An aspartate sits at the heart of this site, one of several acids lining a helical surface that also offers greasy patches to a binder. The target is a TRCF domain-containing protein from bacteria, and the sequence shown may be a single domain of it. The binder is an antibody Fv, a heavy-chain and a light-chain variable domain.

Target sequence: VQRDKSECLINLRVDAYIPETYIADGPGRIEAYKRIAAIQTPEDAADVLDELIDRYGDPPPSVSDLVNVSLARVQA

Starting binder sequence: VH: EVQLVESGGGLVQPDGSLRLSCAVSGYSINSVNLFNWIRQTPGKGLEWVASVFLRDYPHYNPSVKGRITISRDGSKNTFYLQMNSLRAEDTAVYYCAKGGGPYVRDRLGVWGQGTLVTVSS VL: DIQLTQSPSSLSASVGDRVTITCRASKSLYHRNRNYLNWYQQKPGRAPKLLIYAASNLQSGVPSRFSGSGSGTDFTLTISSLQPEDFATYYCQQDVDFSLTFGQGTKVEIK

Here is the predicted structure of the unmutated complex.
């Protein structure tokens, strides 16, 4: 019943997404993905998160992780 | 019900080092999008010291940059403030605080009780 | 850094009085349809308590006699009918960016 270490590490990355339970509207979800992909600075990331909160409420961890991944790519 | 408890304060000599802890209960620090250290000098005055955005994006008050590091340990659900090269003006009550509401940068709705740091010769 | 200047530094008022405290920012706190200005109450020996967020939103559990107004650089905290438990120091705070700053505080004393 011992899990593989590589499987655990992979699971940490595959949970970065926008679930339909957070944004049910397909066009809205696509727009959110586009805004997240355009993040260049930590301030951009905070603006995107605050706007999502205004429209859809507190984001689940998967959305926060998606923002973090996008920011990490450009800050590297 | 989220609680923050600071510890690690005390008396320290000038140019010394000290690590403060902020233990979080009732909430996972992996879900905290913005975490803050705020200090208050004896008598009055609130001053922001440091924050960490998401997991890895720290920001520091210019007055402490280079001497202070914010970090975390997810296995202990704890945030840390490492303070080096301490000076008399670093004497303060140190609070940890996080947003209590929906917005990342909106408010400090949840605070710890504070821990006193005294820097004296 | 954005400086926040509160007025007055202290005041004395009677129970039942209307109290206003102002906070002026050196730079606009308006960003993406939000004013990033918060108000806190602090009693001796205690951590600050959030009263108002985003300039005018009342925090859950805070009495309705507290209200906030203003936009841009000029903000006001109002206590419509001062109560004995409102004897405290009040702070404004901005978080328009990651460089948080606080006002110097306004001490409210009861005559």
């Amino acid at each position: 019943v011992q899990r593989d270490k590589s499987e655990c590490l992979i699971n940490l990355r595959v949970d970065a997404y926008i679930p339909e339970t957070y944004i049910a509207d397909g066009p809205g979800r696509i727009e959110a993905y586009k805004r997240i992909a355009a993040i260049q600075t930590p301030e951009d990331a905070a603006d995107v998160l605050d706007e999502l909160i205004d429209r859809y409420g507190d984001p689940p961890p998967s959305v926060s992780d998606l923002v973090n991944v996008s920011l990490a790519r450009v800050q590297a | 019900e989220v609680q923050l408890v600071e510890s690690g304060g005390g008396l320290v000599q000038p140019d010394g080092s000290l690590r403060l802890s902020c233990a979080v209960s009732g909430y996972s620090i992996n879900s905290v999008n913005l975490f803050n250290w705020i200090r208050q000098t004896p008598g009055k005055g609130l001053e922001w010291v440091a924050s960490v955005f998401l997991r890895d994006y720290p920001h520091y008050n210019p007055s402490v940059k280079g001497r202070i590091t914010i970090s975390r340990d997810g296995s202990k659900n704890t945030f840390y403030l490492q303070m080096n090269s301490l000076r008399a003006e670093d004497t303060a009550v140190y609070y940890c605080a996080k947003g209590g509401g929906p917005y990342v940068r909106d408010r400090l709705g949840v605070w710890g009780q504070g821990t006193l740091v005294t820097v004296s010769s | 850094d954005i400086q926040l200047t509160q007025s007055p530094s202290s005041l004395s008022a009677s129970v039942g009085d209307r109290v206003t405290i102002t906070c002026r920012a050196s730079k606009s706190l308006y960003h993406r349809n939000r004013n990033y200005l918060n108000w806190y109450q602090q009693k001796p020996g205690r951590a600050p308590k959030l009263l108002i967020y985003a300039a005018s939103n009342l925090q859950s559990g805070v009495p309705s006699r507290f209200s906030g107004s203003g936009s841009g650089t000029d903000f006001t905290l109002t206590i419509s009918s001062l109560q004995p438990e409102d004897f405290a120091t009040y702070y404004c705070q901005q978080d328009v960016d990651f460089s948080l700053t606080f006002g110097q505080g306004t001490k409210v004393e009861i005559k």

Residues are numbered sequentially along each chain. Both the structures and the binding outcomes here are computed from modelled complexes, not measured.

The central aspartate is the target's Asp50. In the starting model, heavy-chain Arg105 forms salt bridges with it and with the target's Asp47, while the backbone of heavy-chain Val104 and the side chain of light-chain Tyr36 hydrogen-bond to it. To one side, heavy-chain Phe53 packs on the target's Pro42, Ala45, Ala46 and Leu49. Further along, heavy-chain Arg55 pairs with the target's Asp65. Each variant below is compared with the parent sequence, the best design so far.

## Heavy-chain Phe53 to Met and Arg105 to Lys, light-chain Arg34 to Val

With these three substitutions, in CDR-H2, CDR-H3 and CDR-L1, predicted affinity decreases sharply, and the parent sequence stands. In the parent, Phe53 fills the nonpolar patch, Arg105 pairs with the target's Asp47 and Asp50, and Arg34 pairs with its Asp54. The variant yields no trustworthy model, so its new contacts cannot be read. Losing Arg34's positive charge beside an acid may hurt, but the three effects cannot be separated.

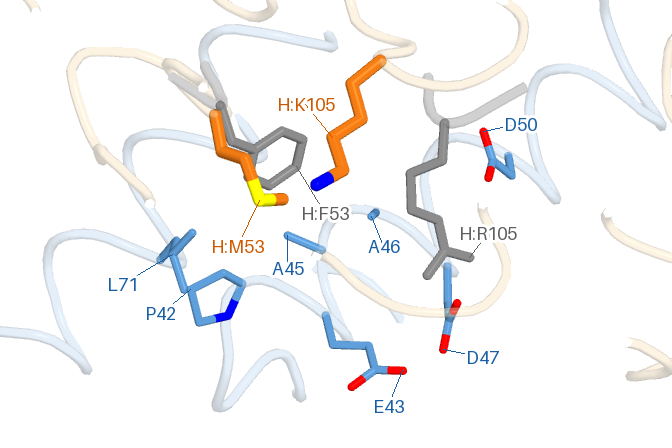
Heavy-chain Phe53 to Met and Arg105 to Lys, old side chains gray and new ones orange, near the target's Pro42, Ala46, Asp47 and Asp50 in blue. The close-ups each come from a single predicted structure, whose polar contacts are dashed; the description keeps to bonds found in a majority of the models.

## Heavy-chain Arg105 to Leu

This single substitution in CDR-H3 decreases predicted affinity sharply, and the parent sequence is kept. Arg105 packs on the target's Ala46 and forms salt bridges with Asp47 and Asp50. Again the variant's complex is not modelled reliably. Leucine can offer grease but no charge, which probably leaves the two acids unanswered.

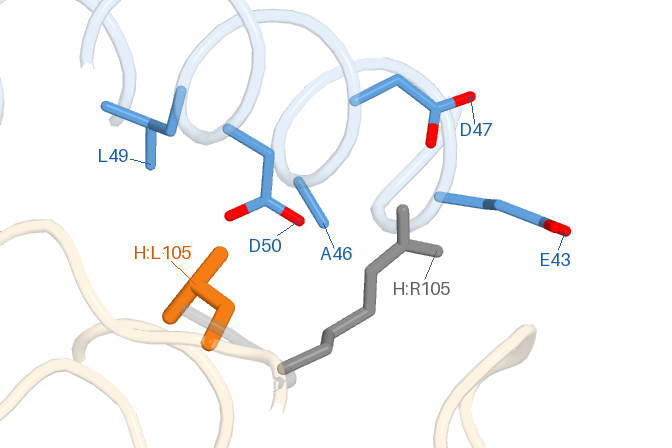
Heavy-chain Arg105 to Leu near the target's Ala46, Asp47 and Asp50.

## Light-chain Arg32 to Gln

For this substitution in CDR-L1, predicted affinity holds level, and the parent sequence is retained. Arg32 forms a salt bridge with the target's Asp47; Gln32, which is neutral, only just reaches it. Elsewhere, light-chain Phe98 and Asp97 gain contacts with the target's Glu43, while heavy-chain Asn33 loses its hydrogen bond to Ser64. The gains may offset the losses.

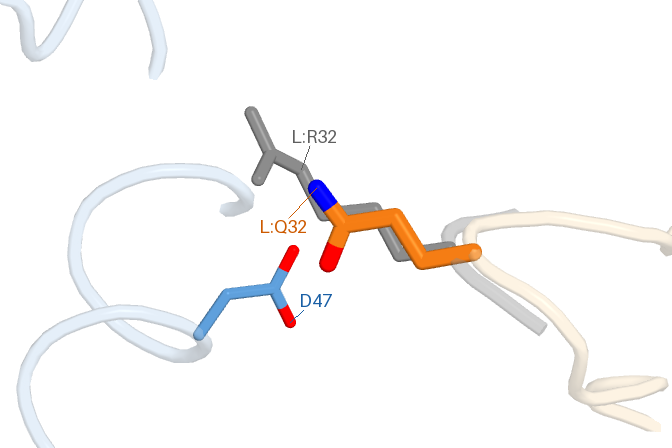
Light-chain Arg32 to Gln near the target's Asp47.

## Heavy-chain Val32 to Tyr and Pro58 to Glu

Together, these substitutions in CDR-H1 and CDR-H2 increase predicted affinity, and the variant becomes the parent sequence. Val32 has no steady target contact. Tyr32 packs on the target's Ile53 and Pro59 and hydrogen-bonds to Asp58. Position 58 touches nothing before or after. The larger aromatic side chain at 32 is the likelier source of the gain, though no variant tests it alone.

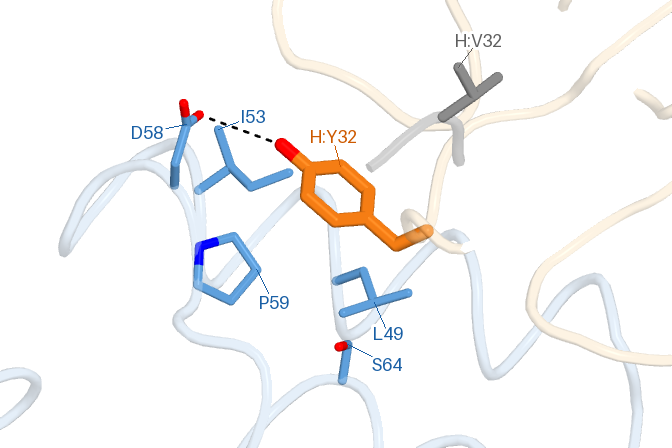
Heavy-chain Val32 to Tyr near the target's Ile53, Asp58 and Pro59.

## Heavy-chain Arg55 to Asn and Tyr103 to Lys, light-chain Phe98 to Trp

Predicted affinity decreases with this trio, in CDR-H2, CDR-H3 and CDR-L3, so the parent sequence remains. Asn55 loses Arg55's salt bridge with the target's Asp65 and its packing on Asn68. Lys103 gains a salt bridge with Asp54 but gives up Tyr103's packing on Ile53. Trp98 keeps the contacts of Phe98 with Pro42 and Ala46 and adds Glu43. The missing charge at 55 is a plausible cause, but the set does not isolate it.

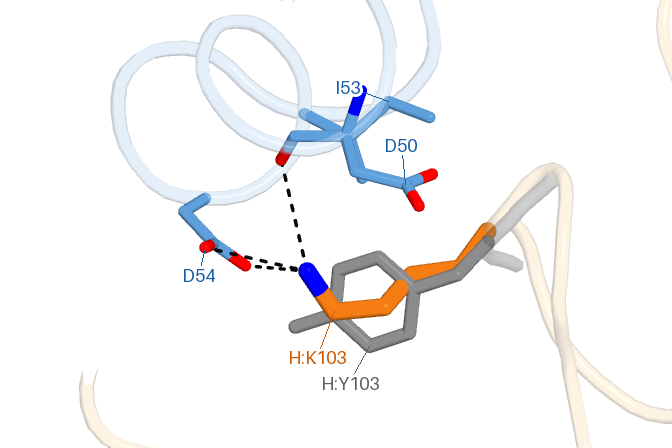
Heavy-chain Tyr103 to Lys near the target's Asp50, Ile53 and Asp54.

## Heavy-chain Val104 to Ile

Here, in CDR-H3, predicted affinity is essentially unchanged, and the parent sequence carries on. Both side chains pack on the target's Ala46, Leu49 and Asp50, and the residue's backbone hydrogen bond to Asp50 persists. Isoleucine is only slightly larger than valine and equally nonpolar, which fits the flat result.

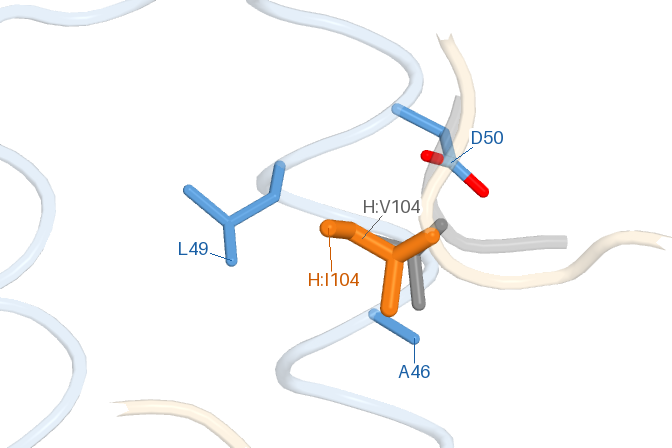
Heavy-chain Val104 to Ile near the target's Ala46, Leu49 and Asp50.

## Light-chain Asp97 to Ser

Predicted affinity increases with this CDR-L3 substitution, which is carried forward into the parent sequence. Asp97 makes no steady contact, and Ser97 comes only marginally within reach of the target's Glu43. The likely benefit is removing a negative charge from the neighborhood of an acid. Contacts also shift in CDR-H2, where the backbone of heavy-chain Asp56 now hydrogen-bonds to the target's Asn68.

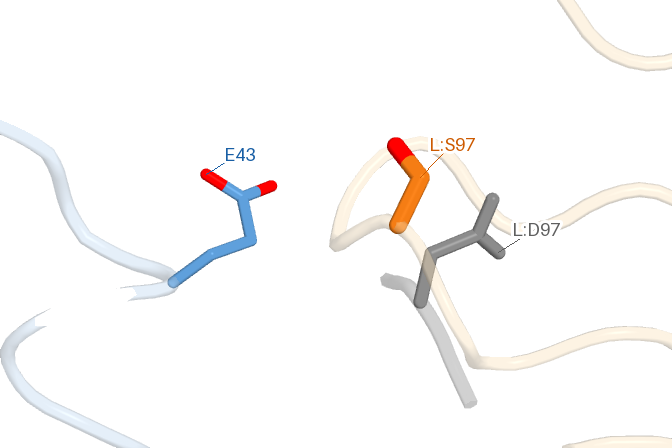
Light-chain Asp97 to Ser near the target's Glu43.

## Light-chain Phe98 to Pro

This lone CDR-L3 substitution brings a sharp decrease in predicted affinity, leaving the parent sequence in place. Phe98 packs on the target's Pro42, Glu43 and Ala46, and its backbone hydrogen-bonds to Glu43. Pro98 still touches Pro42 and Glu43 but loses Ala46 and the hydrogen bond. Nearby, heavy-chain Phe53 lets go of Ala45 and Leu49. Proline's smaller, non-aromatic side chain probably covers the patch poorly.

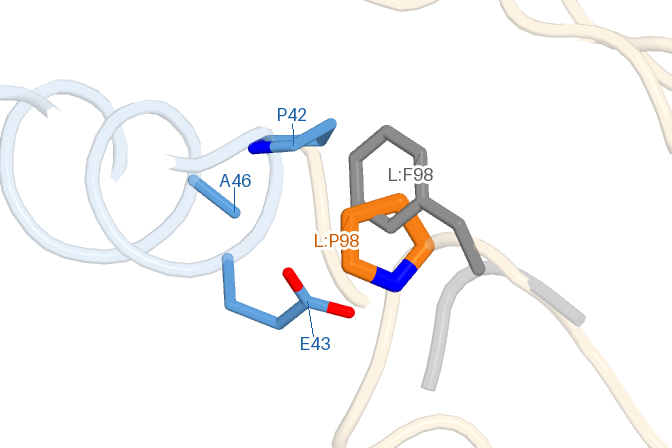
Light-chain Phe98 to Pro near the target's Pro42, Glu43 and Ala46.

## Heavy-chain Leu34 to Phe and Val104 to Ile

With this pair, in CDR-H1 and CDR-H3, predicted affinity decreases, and the parent sequence stays. Ile104 repeats the contacts of Val104, and position 34 touches the target in neither model. Yet heavy-chain Tyr32 loses Ile53 and its hydrogen bond to Asp58. Since Val104 to Ile alone was neutral in an earlier parent, suspicion falls on the bulkier Phe34, perhaps disturbing its own loop.

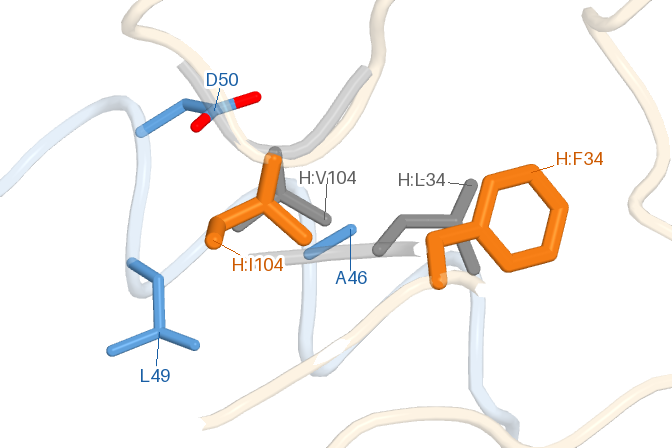
Heavy-chain Val104 to Ile and Leu34 to Phe near the target's Ala46, Leu49 and Asp50.

## Heavy-chain Phe53 to Ile, light-chain Phe98 to Gln

Predicted affinity decreases sharply when these CDR-H2 and CDR-L3 substitutions are combined, and the parent sequence is unchanged. Ile53 holds none of the contacts Phe53 makes with the target's Pro42, Ala45, Ala46, Leu49 and Leu71. Gln98 keeps Pro42 and Glu43 but drops Ala46. Two aromatic rings leave one nonpolar patch, a probable cause, although their shares cannot be told apart.

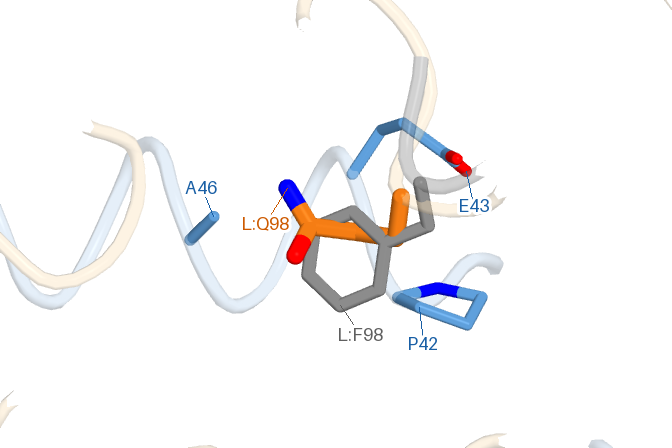
Light-chain Phe98 to Gln near the target's Pro42, Glu43 and Ala46.

## Heavy-chain Tyr57 to Phe, His59 to Leu and Arg107 to Tyr

These three substitutions, two in CDR-H2 and one in CDR-H3, increase predicted affinity, and all become part of the parent sequence. Tyr57 packs on the target's Pro42, Leu71 and Gln75; Phe57 packs on Asn68, Leu71, Ala72 and Gln75. Positions 59 and 107 make no steady contact before or after. The less polar Phe57 may suit Leu71 and Ala72 better, but the credit remains shared.

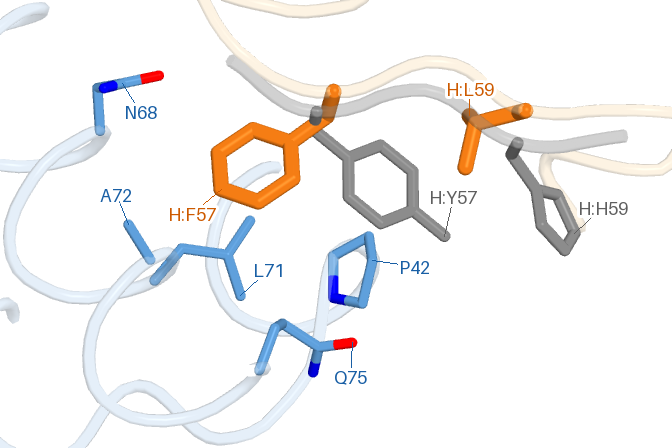
Heavy-chain Tyr57 to Phe and His59 to Leu near the target's Asn68, Leu71, Ala72 and Gln75.

## Heavy-chain Phe53 to Asp and Leu54 to Tyr

For these neighbors in CDR-H2, predicted affinity decreases sharply, and the parent sequence holds. Phe53 packs on the target's Pro42, Ala45 and Leu49, and Leu54 on Asn68. No dependable model emerges for the variant. A charged aspartate is a poor match for a nonpolar patch, which may explain much of the loss, though Tyr54 could contribute.

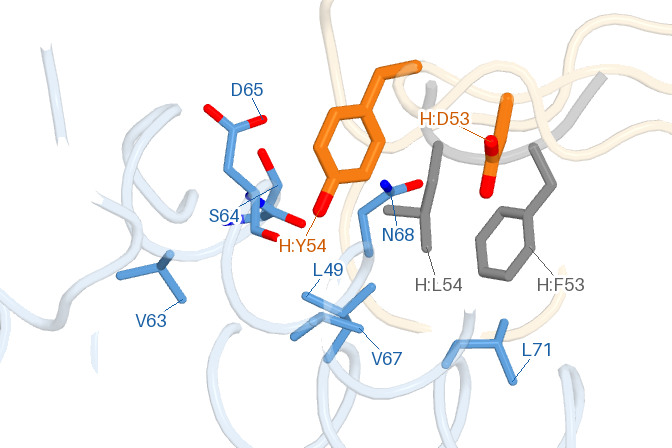
Heavy-chain Leu54 to Tyr and Phe53 to Asp near the target's Leu49, Asp65 and Asn68.

## Heavy-chain Phe53 to Leu, Arg55 to Glu and Phe57 to Tyr

All three substitutions lie in CDR-H2; predicted affinity decreases sharply, and the parent sequence survives. Leu53 keeps the target's Pro42 but loses Ala45 and Leu49. Tyr57 regains Pro42 and gives up Asn68 and Ala72. Most strikingly, Glu55 replaces a salt bridge with Asp65 by a clash of like charges. That repulsion is a likely contributor, not an isolated one.

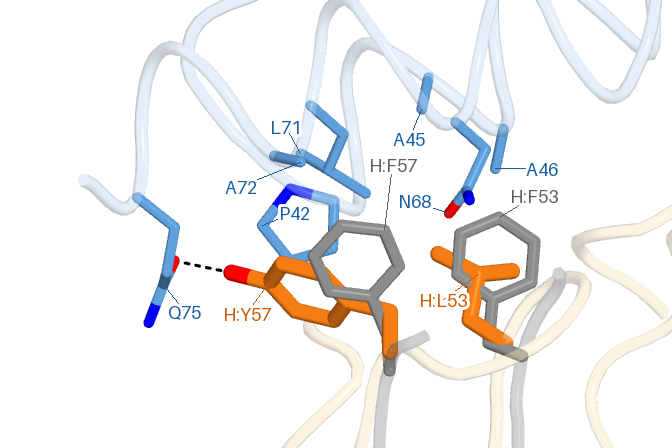
Heavy-chain Phe57 to Tyr and Phe53 to Leu near the target's Pro42, Leu71, Ala72 and Gln75.

## Heavy-chain Tyr32 to Val and Arg55 to Tyr

This pair, in CDR-H1 and CDR-H2, decreases predicted affinity, so the parent sequence is kept. Val32 retains the target's Pro59 but loses Ile53 and the hydrogen bond to Asp58. Tyr55 packs on Ser64, giving up Arg55's salt bridge with Asp65. Heavy-chain Asp56 also loses its hydrogen bonds to Asn68. Losing polar and charged partners for two acids probably matters, in unknown proportions.

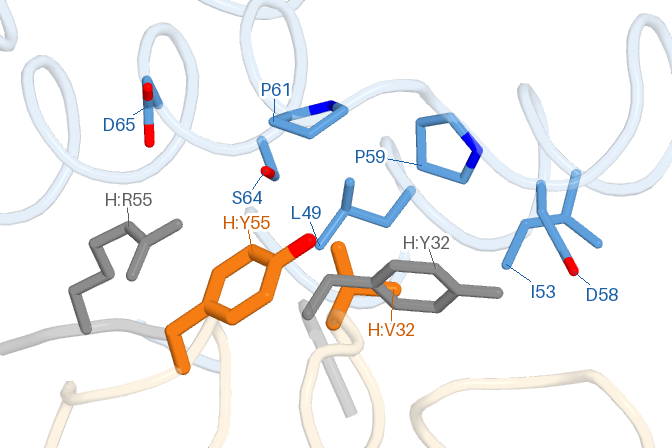
Heavy-chain Tyr32 to Val and Arg55 to Tyr near the target's Ile53, Asp58, Ser64 and Asp65.

## Heavy-chain Tyr32 to Val, Phe53 to Ala and Asp56 to Asn

With one substitution in CDR-H1 and two in CDR-H2, predicted affinity decreases, and the parent sequence is again retained. Val32 and Ala53 make no steady contact, whereas Tyr32 and Phe53 had covered the target's Ile53, Pro59, Pro42, Ala45 and Leu49. Asn56 only grazes Asn68, to which Asp56 hydrogen-bonds. The loss of two large aromatic side chains is a reasonable, though shared, explanation.

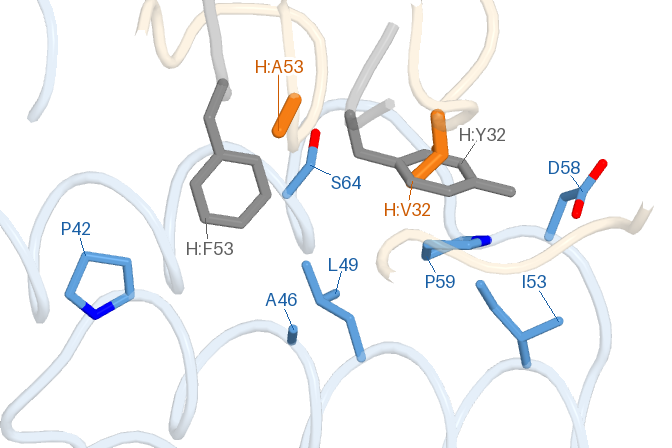
Heavy-chain Tyr32 to Val and Phe53 to Ala near the target's Pro42, Leu49, Ile53 and Asp58.

## The best design

The overall best is the parent sequence that stands after the last variant. It carries Tyr32, Phe57, Glu58, Leu59 and Tyr107 in the heavy chain and Ser97 in the light chain, and its predicted affinity is much higher than that of the starting design.

Final binder sequence: VH: EVQLVESGGGLVQPDGSLRLSCAVSGYSINSYNLFNWIRQTPGKGLEWVASVFLRDFELYNPSVKGRITISRDGSKNTFYLQMNSLRAEDTAVYYCAKGGGPYVRDYLGVWGQGTLVTVSS VL: DIQLTQSPSSLSASVGDRVTITCRASKSLYHRNRNYLNWYQQKPGRAPKLLIYAASNLQSGVPSRFSGSGSGTDFTLTISSLQPEDFATYYCQQDVSFSLTFGQGTKVEIK

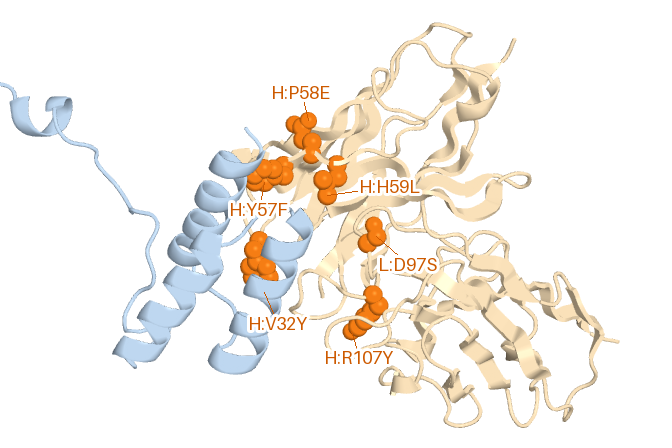
The whole final complex, target pale blue and binder pale orange, with the side chains that differ from the start as orange spheres.

## What this target wants from a binder

The predictions favor a binder that answers acids with positive charge and nonpolar patches with aromatic rings. The clearest charged position is heavy-chain 105: arginine serves the target's Asp47 and Asp50, and leucine alone is costly. At heavy-chain 55, arginine facing Asp65 is favored; asparagine, glutamate and tyrosine all appear in weaker variants, but always with other substitutions. Light-chain 32 is more forgiving, since glutamine there costs nothing.

For the patch around Pro42, Ala45, Ala46 and Leu49, phenylalanine is favored at heavy-chain 53, where every replacement sits in a weaker combination, and at light-chain 98, where proline alone is harmful. Tyrosine at heavy-chain 32 and phenylalanine at 57 look favorable, though neither is tested alone. Heavy-chain 104 needs a modest nonpolar side chain, and valine or isoleucine will do.

The predictions advise against negative charge facing the target's acids: serine improves on aspartate at light-chain 97, and glutamate at heavy-chain 55 appears in a much weaker variant. Heavy-chain Asp56, which hydrogen-bonds to Asn68, is a reminder that an acid can still fit where its partner is neutral.